Client: The target is a NEDD8 family protein: MQIKVKTLTGRDMPLDVEPQDKIIRIKEMMEEKEGISPAQQRLIFNGSQLNDDQTVQEAGIQAGASLHLVLTLRGGN
The starting antibody Fv is: VH: QVQLQQSGAELARPGASVKLSCKASGYTFTSGTMQWLKQRPGQGLEWIGAIYPDPGYTKFTQKFKDKATLTADKSSTTAYMQLSSLASEDSAVYYCARLGFDPSSGFYWGQGTTLTVSS VL: QAVVTQESALTTSPGETVTLTCRSSTGAVTTSGNANWVQEKPDHLFTGLIGGTTNRYPGVPARFSGSLIGDKAALIITGAQTEDEAIYFCALYINDVFVFGGGTKLTVL

The predicted pose of the binder on its target:
């Protein structure tokens, strides 16, 4: 299923994910696209930060969902 | 060039609420977080929390999560902190400070807003 | 609750090198510990000096540097100047929030 991840620059990045995929896999896909390590990434969905060990299904993420990618509060490094 | 202009001093009664503002200029407002800090006389700094102006996501130190509400208005490049259920221990100087996502950008501080809560 | 500890006061002389330290109650400060150093001068004038433990912010004099020394973060002032007399705060990123130390008052005589 396709989801979107909105980056800090305002770009929407389409990703193909499966219900069983863990949130850490989304961060790894974003690392391939944006060069930001998963440790620096925070994914926000419906106002809440997602945990790496959740599945897409457990997080309630459905096709067409929009996630926000932000960096850690310490200024991104 | 980067400037954070905080609202003026506040005098409040116990139990009231106050909303402090921090007007940002000289940088792209969404390129960093807005931090909020508290300093009481003779005390060090306490980190209250921060807001990502887009999408409005916030984080707080546990002590302040039921005391403070953070918002940001991207169109006016202004961040706000509301403090509720005011008590004498809320009397302090409050700072906004911008921390950029890019390590080459700076950590800029406002001039502070003094809040006095008196019965 | 994490506690960040700094020296309460240090005295140095112009031209000397002084080291301020910053310790976490939760364990060693690591290379990913993301220490920030902030200077407070009279009339509540705050200036960010160091972020990400070692990164000097724009416009900060080269005499200021950040590092790890043993299990602590450190702010090193190489060739202290009289205008460096100030209070220096350390902030550490612990459990996804910043925790500030009590500050070190540096006197330059």
């Amino acid at each position: 299923m396709q989801i979107k991840v909105k980056t800090l620059t305002g770009r929407d990045m389409p990703l193909d994910v499966e219900p069983q995929d863990k949130i850490i896999r989304i961060k790894e896909m974003m690392e391939e696209k944006e060069g930001i390590s998963p440790a620096q990434q925070r994914l926000i969905f419906n106002g809440s930060q997602l945990n790496d060990d959740q599945t897409v299904q457990e997080a309630g993420i459905q096709a067409g969902a929009s996630l926000h990618l932000v960096l850690t509060l310490r200024g991104g490094n | 060039q980067v400037q954070l202009q905080q609202s003026g001093a506040e005098l409040a009664r116990p139990g009231a609420s106050v909303k402090l503002s921090c007007k940002a200029s000289g940088y792209t407002f969404t390129s960093g977080t807005m931090q909020w800090l508290k300093q009481r006389p003779g005390q060090g700094l306490e980190w209250i929390g921060a807001i990502y102006p887009d999408p409005g996501y916030t984080k707080f130190t546990q002590k302040f999560k039921d005391k403070a509400t953070l918002t940001a208005d991207k169109s006016s490049t202004t961040a706000y902190m509301q403090l509720s259920s005011l008590a004498s221990e809320d009397s302090a100087v409050y700072y906004c400070a911008r921390l950029g996502f890019d390590p080459s950008s700076g950590f800029y501080w406002g001039q502070g807003t003094t809040l006095t809560v008196s019965s | 609750q994490a506690v960040v500890t700094q020296e309460s006061a240090l005295t140095t002389s112009p031209g000397e090198t002084v080291t301020l330290t910053c310790r976490s109650s939760t364990g060693a400060v690591t290379t990913s510990g993301n220490a920030n150093w902030v200077q407070e001068k009279p009339d509540h004038l705050f200036t960010g000096l160091i972020g990400g433990t070692t990164n000097r912010y724009p416009g900060v004099p080269a005499r200021f540097s950040g590092s790890l020394i043993g299990d602590k973060a450190a702010l090193i002032i190489t060739g202290a100047q009289t205008e460096d007399e100030a209070i220096y705060f350390c902030a550490l990123y612990i459990n996804d929030v910043f925790v500030f130390g009590g500050g070190t008052k540096l006197t330059v005589l």

Consultant: Every structure and outcome here is a computed prediction, with no experiment behind it.

Client: Numbering each chain sequentially, what do heavy-chain Y57F/F101Y and light-chain N34Y do together?

Consultant: Heavy-chain Y57, in CDR-H2, rests on target I44 and hydrogen-bonds to Q49. F101, in CDR-H3, covers target L8 and L71, while light-chain N34, in CDR-L1, meets target R74. The combination is predicted to be helpful and becomes the working design. F57 gives up the hydrogen bond but spreads across R42, I44, S48 and Q49, Y101 keeps both leucines, and Y34 adds a hydrogen bond to R74. Broader aromatic contact may help, though no single mutation can take the credit.

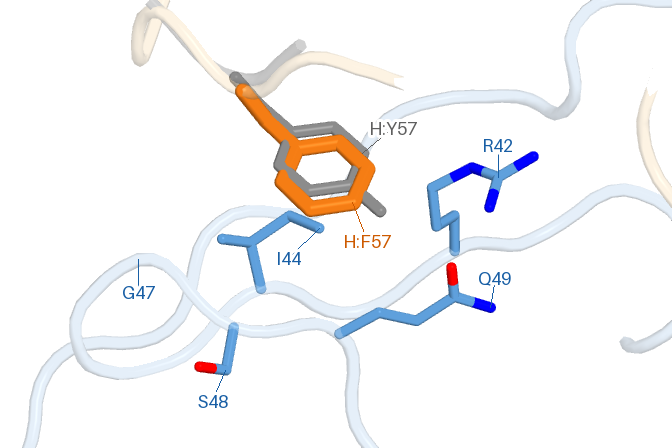
Heavy-chain Y57F beside target R42, I44 and Q49, with the old side chain gray, the new one orange and target residues blue. Dashes in these pictures mark polar contacts in a single prediction; the description keeps to bonds found in a majority of the models.

Client: What about light-chain Y93V?

Consultant: This CDR-L3 tyrosine lies against L73 and R74 in the target's tail. Valine is predicted to be helpful, so it is carried forward. It only grazes those residues. Heavy-chain Y52 loses a hydrogen bond to the L73 backbone and light-chain F98 leaves R74, but light-chain G52 gains a backbone-to-backbone hydrogen bond with target G75. A smaller side chain may let the tail settle differently.

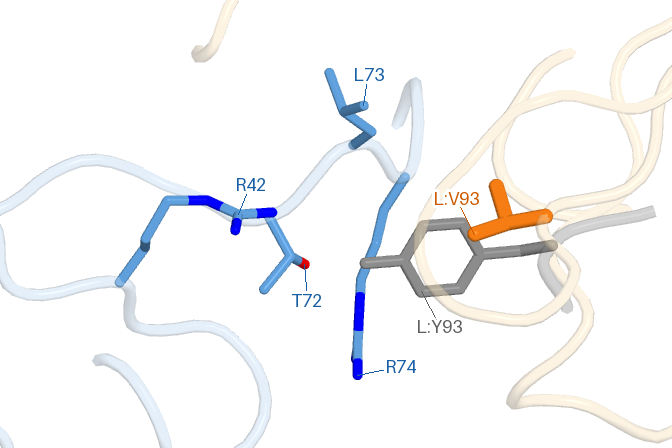
Light-chain Y93V with target R42, T72, L73 and R74.

Client: And heavy-chain S105L with light-chain V93F?

Consultant: S105, in CDR-H3, has no lasting target contact, and V93 just brushes target L73 and R74. This pair is predicted to be very harmful, leaving no reliable binding arrangement. A ring at 93 might crowd the tail again, but the leucine could also be responsible.

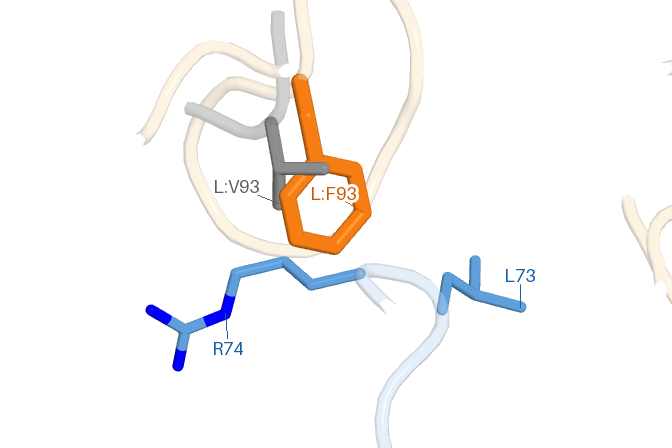
Light-chain V93F with target L73 and R74.

Client: How does heavy-chain Y52M fare with light-chain Y34M/V93T?

Consultant: Y52, in CDR-H2, hydrogen-bonds to target R42 and the L71 backbone while touching V70 and L73. Y34 lies along target R74, and V93 skims L73 and R74. The mutant is predicted to be severely harmful, and its placement on the target is uncertain. Methionine cannot reproduce a tyrosine's flat ring or hydroxyl, which may matter at either position.

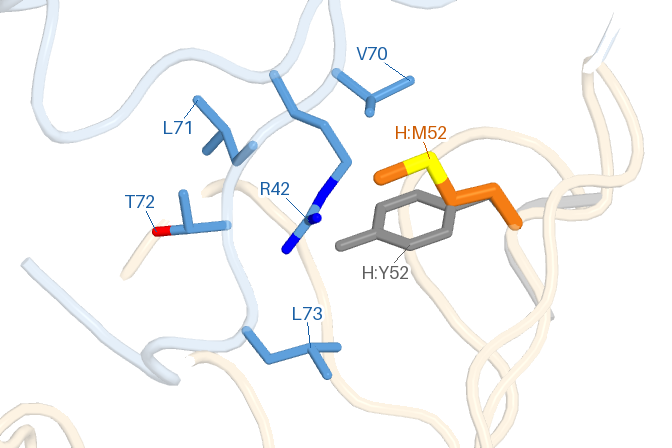
Heavy-chain Y52M superimposed on the working design's pose, with target R42, V70, L71 and L73.

Client: Suppose we make heavy-chain Y52I/Y101R?

Consultant: Y52 has those same links to target R42, V70, L71 and L73, and Y101 covers target L8 and L71. Replacing both is predicted to be very harmful. No convincing complex emerges. Isoleucine has no side-chain hydrogen bond to offer, and arginine would put a charge against two leucines, so either could be the cause.

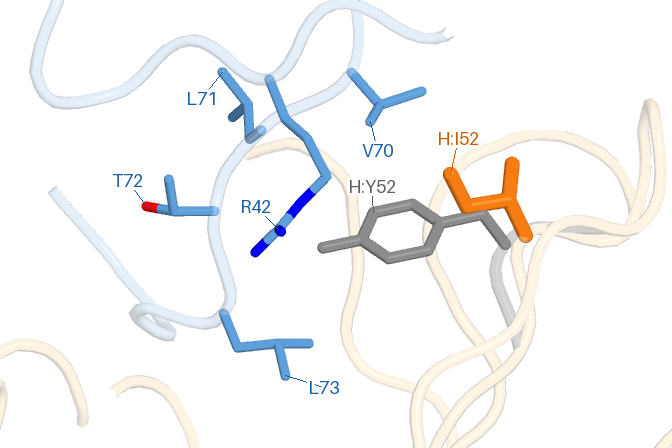
Heavy-chain Y52I overlaid on the working design's pose, near target R42, V70, L71 and L73.

Client: What does heavy-chain Y101F do alone?

Consultant: The tyrosine sits against target L8 and L71. Returning it to phenylalanine is predicted to be harmful, so Y101 stays. Both leucines remain in contact. The comparison favors keeping the hydroxyl, but the contacts do not reveal why.

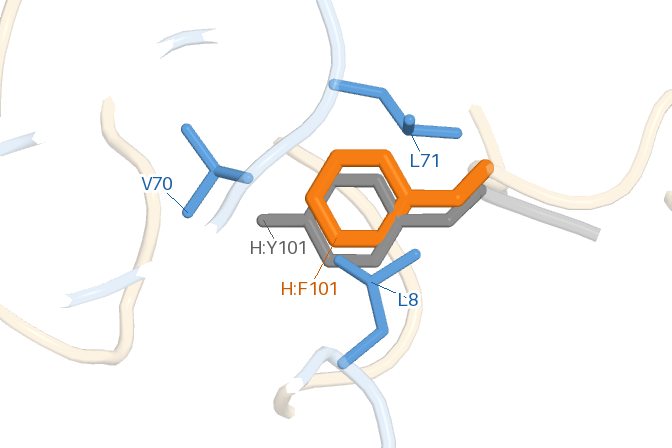
Heavy-chain Y101F with target L8, V70 and L71.

Client: And heavy-chain P55A?

Consultant: This CDR-H2 proline nestles against I44 and H68 on the target's sheet. Alanine alone is predicted to be highly harmful, with no dependable docking position. Proline probably both fills that spot and restrains the loop carrying heavy-chain Y52, D54 and F57.

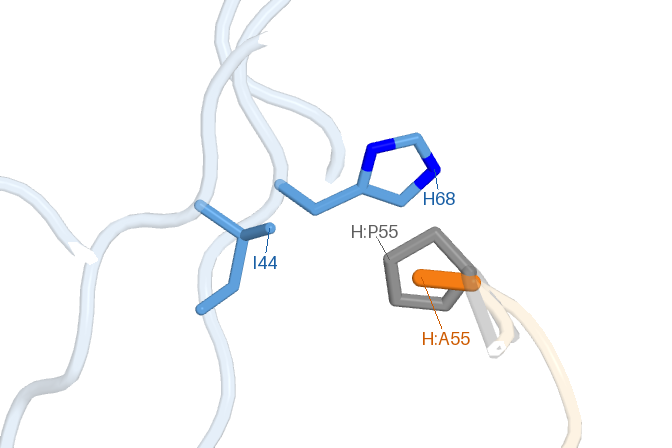
Heavy-chain P55A placed on the working design's pose, with target I44 and H68.

Client: What happens with heavy-chain Y52L and light-chain Y34D?

Consultant: Y52 hydrogen-bonds to target R42 and L71 and contacts V70 and L73, while Y34 flanks target R74. Together the mutations are predicted to be very harmful. The antibody docks differently, with L52 at target H68 and D34 faintly touching R11. Aspartate might seem a natural partner for R74, but that pairing does not form. The two tyrosines may help set the orientation.

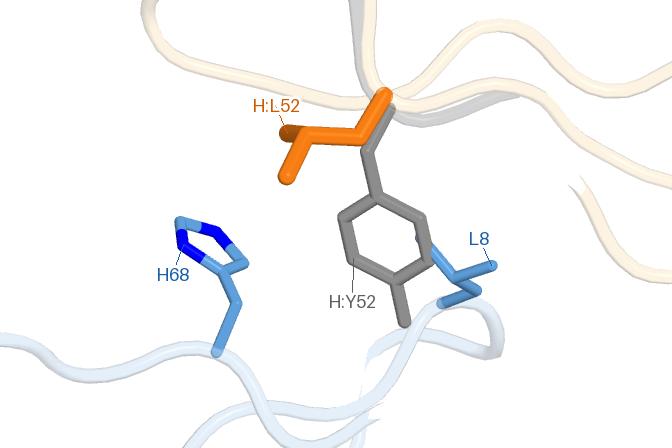
Heavy-chain Y52L with target L8 and H68, the working design overlaid on the mutant's pose.

Client: How about heavy-chain F57Y with light-chain F98E?

Consultant: F57 spans target R42, I44 and Q49, and F98, in CDR-L3, lightly touches L73. The prediction is that this mutant is harmful. Y57 regains its hydrogen bond to Q49 but loses R42, and E98 finds no steady partner. Heavy-chain K59 no longer sits near the like-charged R42, yet that is not enough. Reduced coverage at 57, or a charge near the hydrophobic L73, could be the cost.

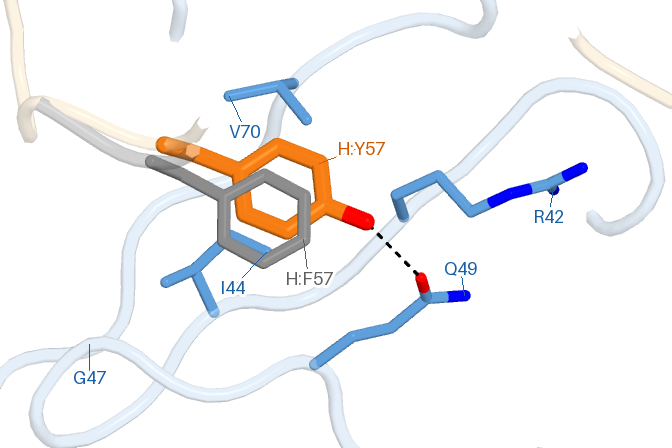
Heavy-chain F57Y with target R42, I44 and Q49.

Client: What do you expect from heavy-chain D102R/P103V?

Consultant: Both are in CDR-H3, where D102 has no stable target contact and P103 meets target G76 and N77. These mutations are predicted to be helpful and join the working design. R102 grazes N77, V103 keeps G76, and heavy-chain L99 and light-chain F98 both pick up target R74. Removing proline may let the loop adjust, and a positive charge may suit the nearby C-terminus, but their effects cannot be separated.

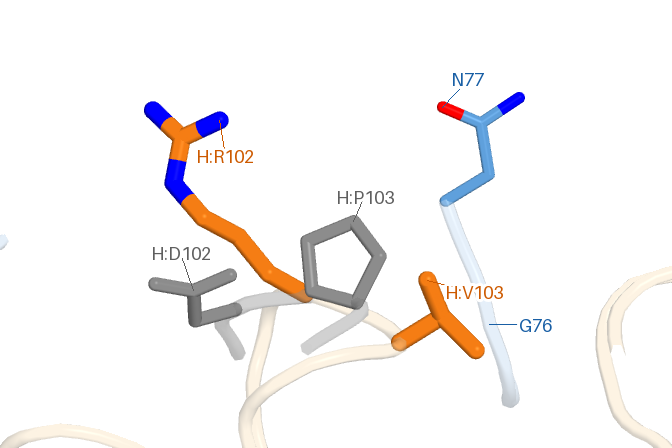
Heavy-chain D102R/P103V with target G76 and N77.

Client: And heavy-chain F57Y/V103P with light-chain V93F?

Consultant: F57 contacts target R42, I44 and Q49, V103 touches G76, and V93 brushes L73 and R74. The set is predicted to be strongly harmful. Y57 trades R42 for a Q49 hydrogen bond, P103 keeps G76, and F93 presses against L73 and R74. Heavy-chain Y101 and light-chain Y34 gain hydrogen bonds to the tail, but those from heavy-chain Y52 to R42 and light-chain G52 to G75 disappear. The lost bonds may matter more than the new ones.

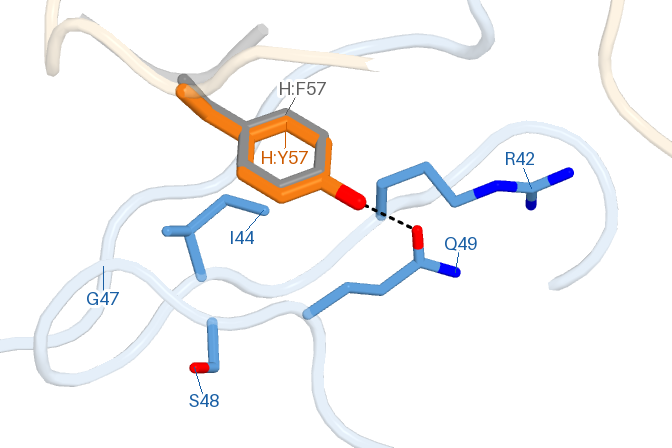
Heavy-chain F57Y with target R42, I44, S48 and Q49.

Client: What about heavy-chain S31D with light-chain N55S/F98M?

Consultant: S31, in CDR-H1, makes no steady contact. N55, in CDR-L2, skims target G76 and N77, and F98 lies against R74. The trio is predicted to be helpful, and the working design takes all three. S55 only grazes G76, and neither D31 nor M98 holds on to the target, so the contacts leave this gain unexplained.

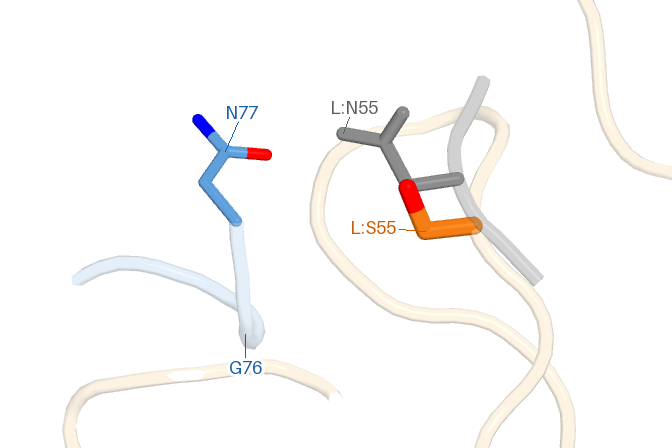
Light-chain N55S with target G76 and N77.

Client: Does light-chain I94Y make a difference?

Consultant: I94 is in CDR-L3, with no persistent target contact. Tyrosine there is predicted to be harmful. It finds no partner either. Light-chain D96 gains a hydrogen bond to the target L73 backbone, but heavy-chain Y52 loses both its hydrogen bond and its packing with R42. The effect is probably indirect, through a shift in neighboring loops.

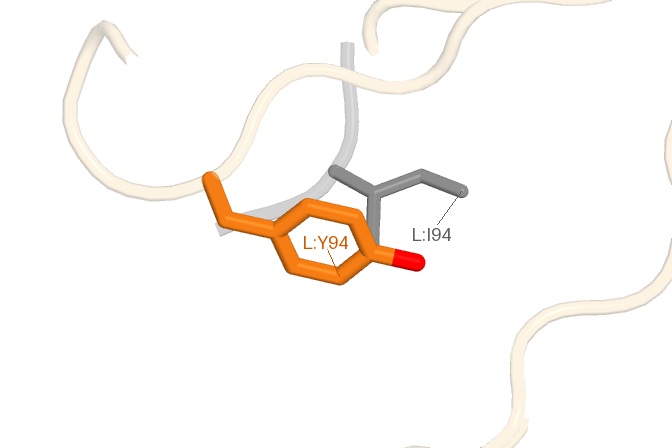
Light-chain I94Y, with no target residue close enough to draw.

Client: And heavy-chain V103P with light-chain V93F/I94Y?

Consultant: V103 touches target G76, V93 now rests on L73, and I94 stays off the target. This mutant is predicted to be very harmful. P103 keeps G76, F93 reaches L73 and R74, and Y94 still has no partner. Heavy-chain T33 gains L73, while heavy-chain D54 loses its hydrogen bond to target H68. The loss exceeds that with I94Y alone, suggesting that V103P, V93F or both add to it.

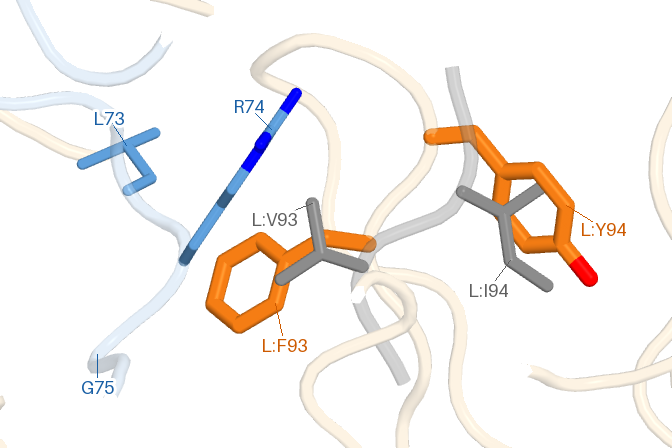
Light-chain V93F/I94Y with target L73, R74 and G75.

Client: How does heavy-chain V103P do with light-chain Y34N/V93F?

Consultant: V103, Y34 and V93 contact target G76, R74 and L73, respectively. Changing all three is predicted to be severely harmful. P103 loses its contact, N34 meets R74 and hydrogen-bonds to its backbone, and F93 touches L73 and R74. Heavy-chain T33, A50 and Y52 gather around L73, but the bond from heavy-chain D54 to H68 goes. Extra contact with L73 apparently does not ensure a better fit.

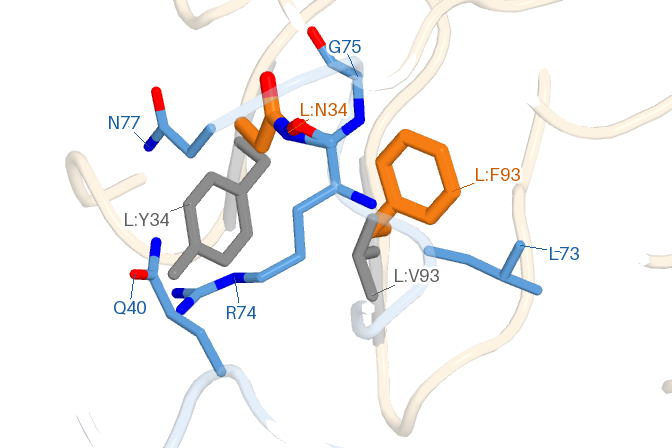
Light-chain Y34N/V93F with target Q40, L73, R74, G75 and N77.

Client: What about light-chain T54S?

Consultant: This CDR-L2 threonine has no regular target contact. Serine is predicted to be harmless but no improvement, so it is not kept. It also stays off the target. The hydrogen bond from heavy-chain D54 to target H68 drops out, suggesting that this bond is dispensable.

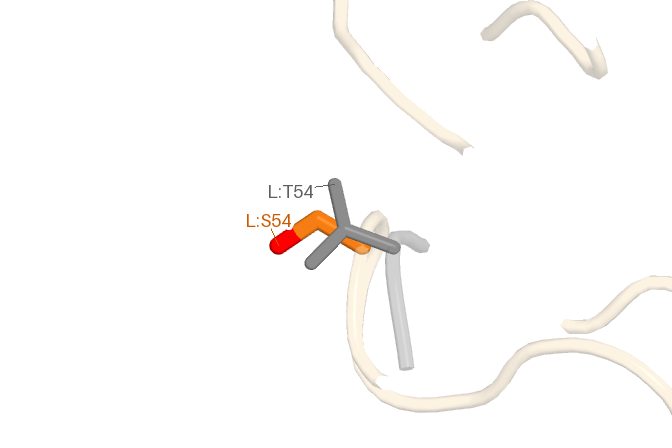
Light-chain T54S, with no target residue near enough to show.

Client: And heavy-chain F107W together with light-chain T54S?

Consultant: Neither F107, in CDR-H3, nor T54 steadily touches the target. The pair is predicted to be harmless, with essentially no change, and the working design stands. Neither replacement engages the target, which probably explains the tolerance.

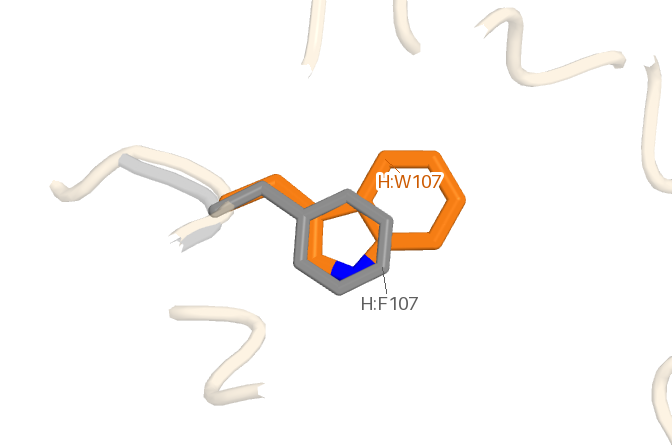
Heavy-chain F107W, with no target residue within drawing range.

Client: Which design comes out best overall?

Consultant: The one with heavy-chain S31D/Y57F/F101Y/D102R/P103V and light-chain N34Y/N55S/Y93V/F98M. It is predicted to be far better than the start, although confidence in its interface is only moderate. Its sequence is: VH: QVQLQQSGAELARPGASVKLSCKASGYTFTDGTMQWLKQRPGQGLEWIGAIYPDPGFTKFTQKFKDKATLTADKSSTTAYMQLSSLASEDSAVYYCARLGYRVSSGFYWGQGTTLTVSS VL: QAVVTQESALTTSPGETVTLTCRSSTGAVTTSGYANWVQEKPDHLFTGLIGGTTSRYPGVPARFSGSLIGDKAALIITGAQTEDEAIYFCALVINDVMVFGGGTKLTVL

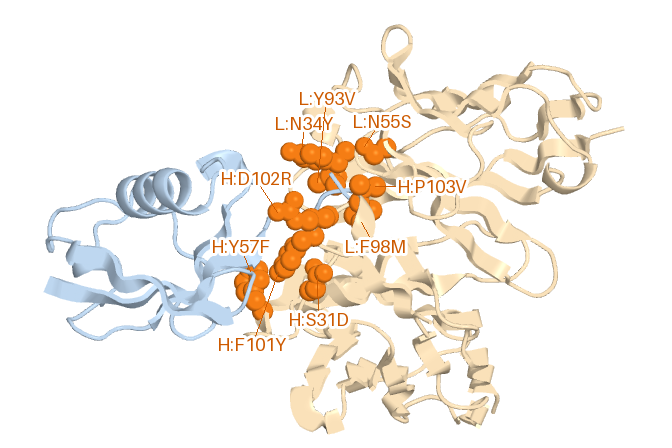
The whole final complex, with the target pale blue, the binder pale orange and side chains that differ from the start as orange spheres.

Client: So what does this target want from a binder?

Consultant: The predictions favor covering its hydrophobic patch while cradling its tail. On the heavy chain, that means proline at 55 against target I44 and H68, and tyrosine at 101 over L8, V70 and L71, both supported by single mutations. Evidence from combinations also favors phenylalanine at 57 across R42, I44 and Q49, and tyrosine at 52 hydrogen-bonding to R42 and the L71 backbone. Salt bridges join heavy-chain D54 to target K6 and light-chain D96 to R42, though neither aspartate is varied.

Along the tail, the predictions favor a small light-chain V93 beside target L73, which heavy-chain W47 also contacts. Light-chain Y34 lies along R74, the light-chain G52 backbone pairs with G75, and heavy-chain L99 and V103 meet G75 and G76.

They argue against alanine at heavy-chain 55, phenylalanine at heavy-chain 101, and tyrosine at light-chain 93 or 94. Phenylalanine at light-chain 93, nonaromatic residues at heavy-chain 52 and restoring proline at heavy-chain 103 also look risky, although each is seen only alongside other mutations.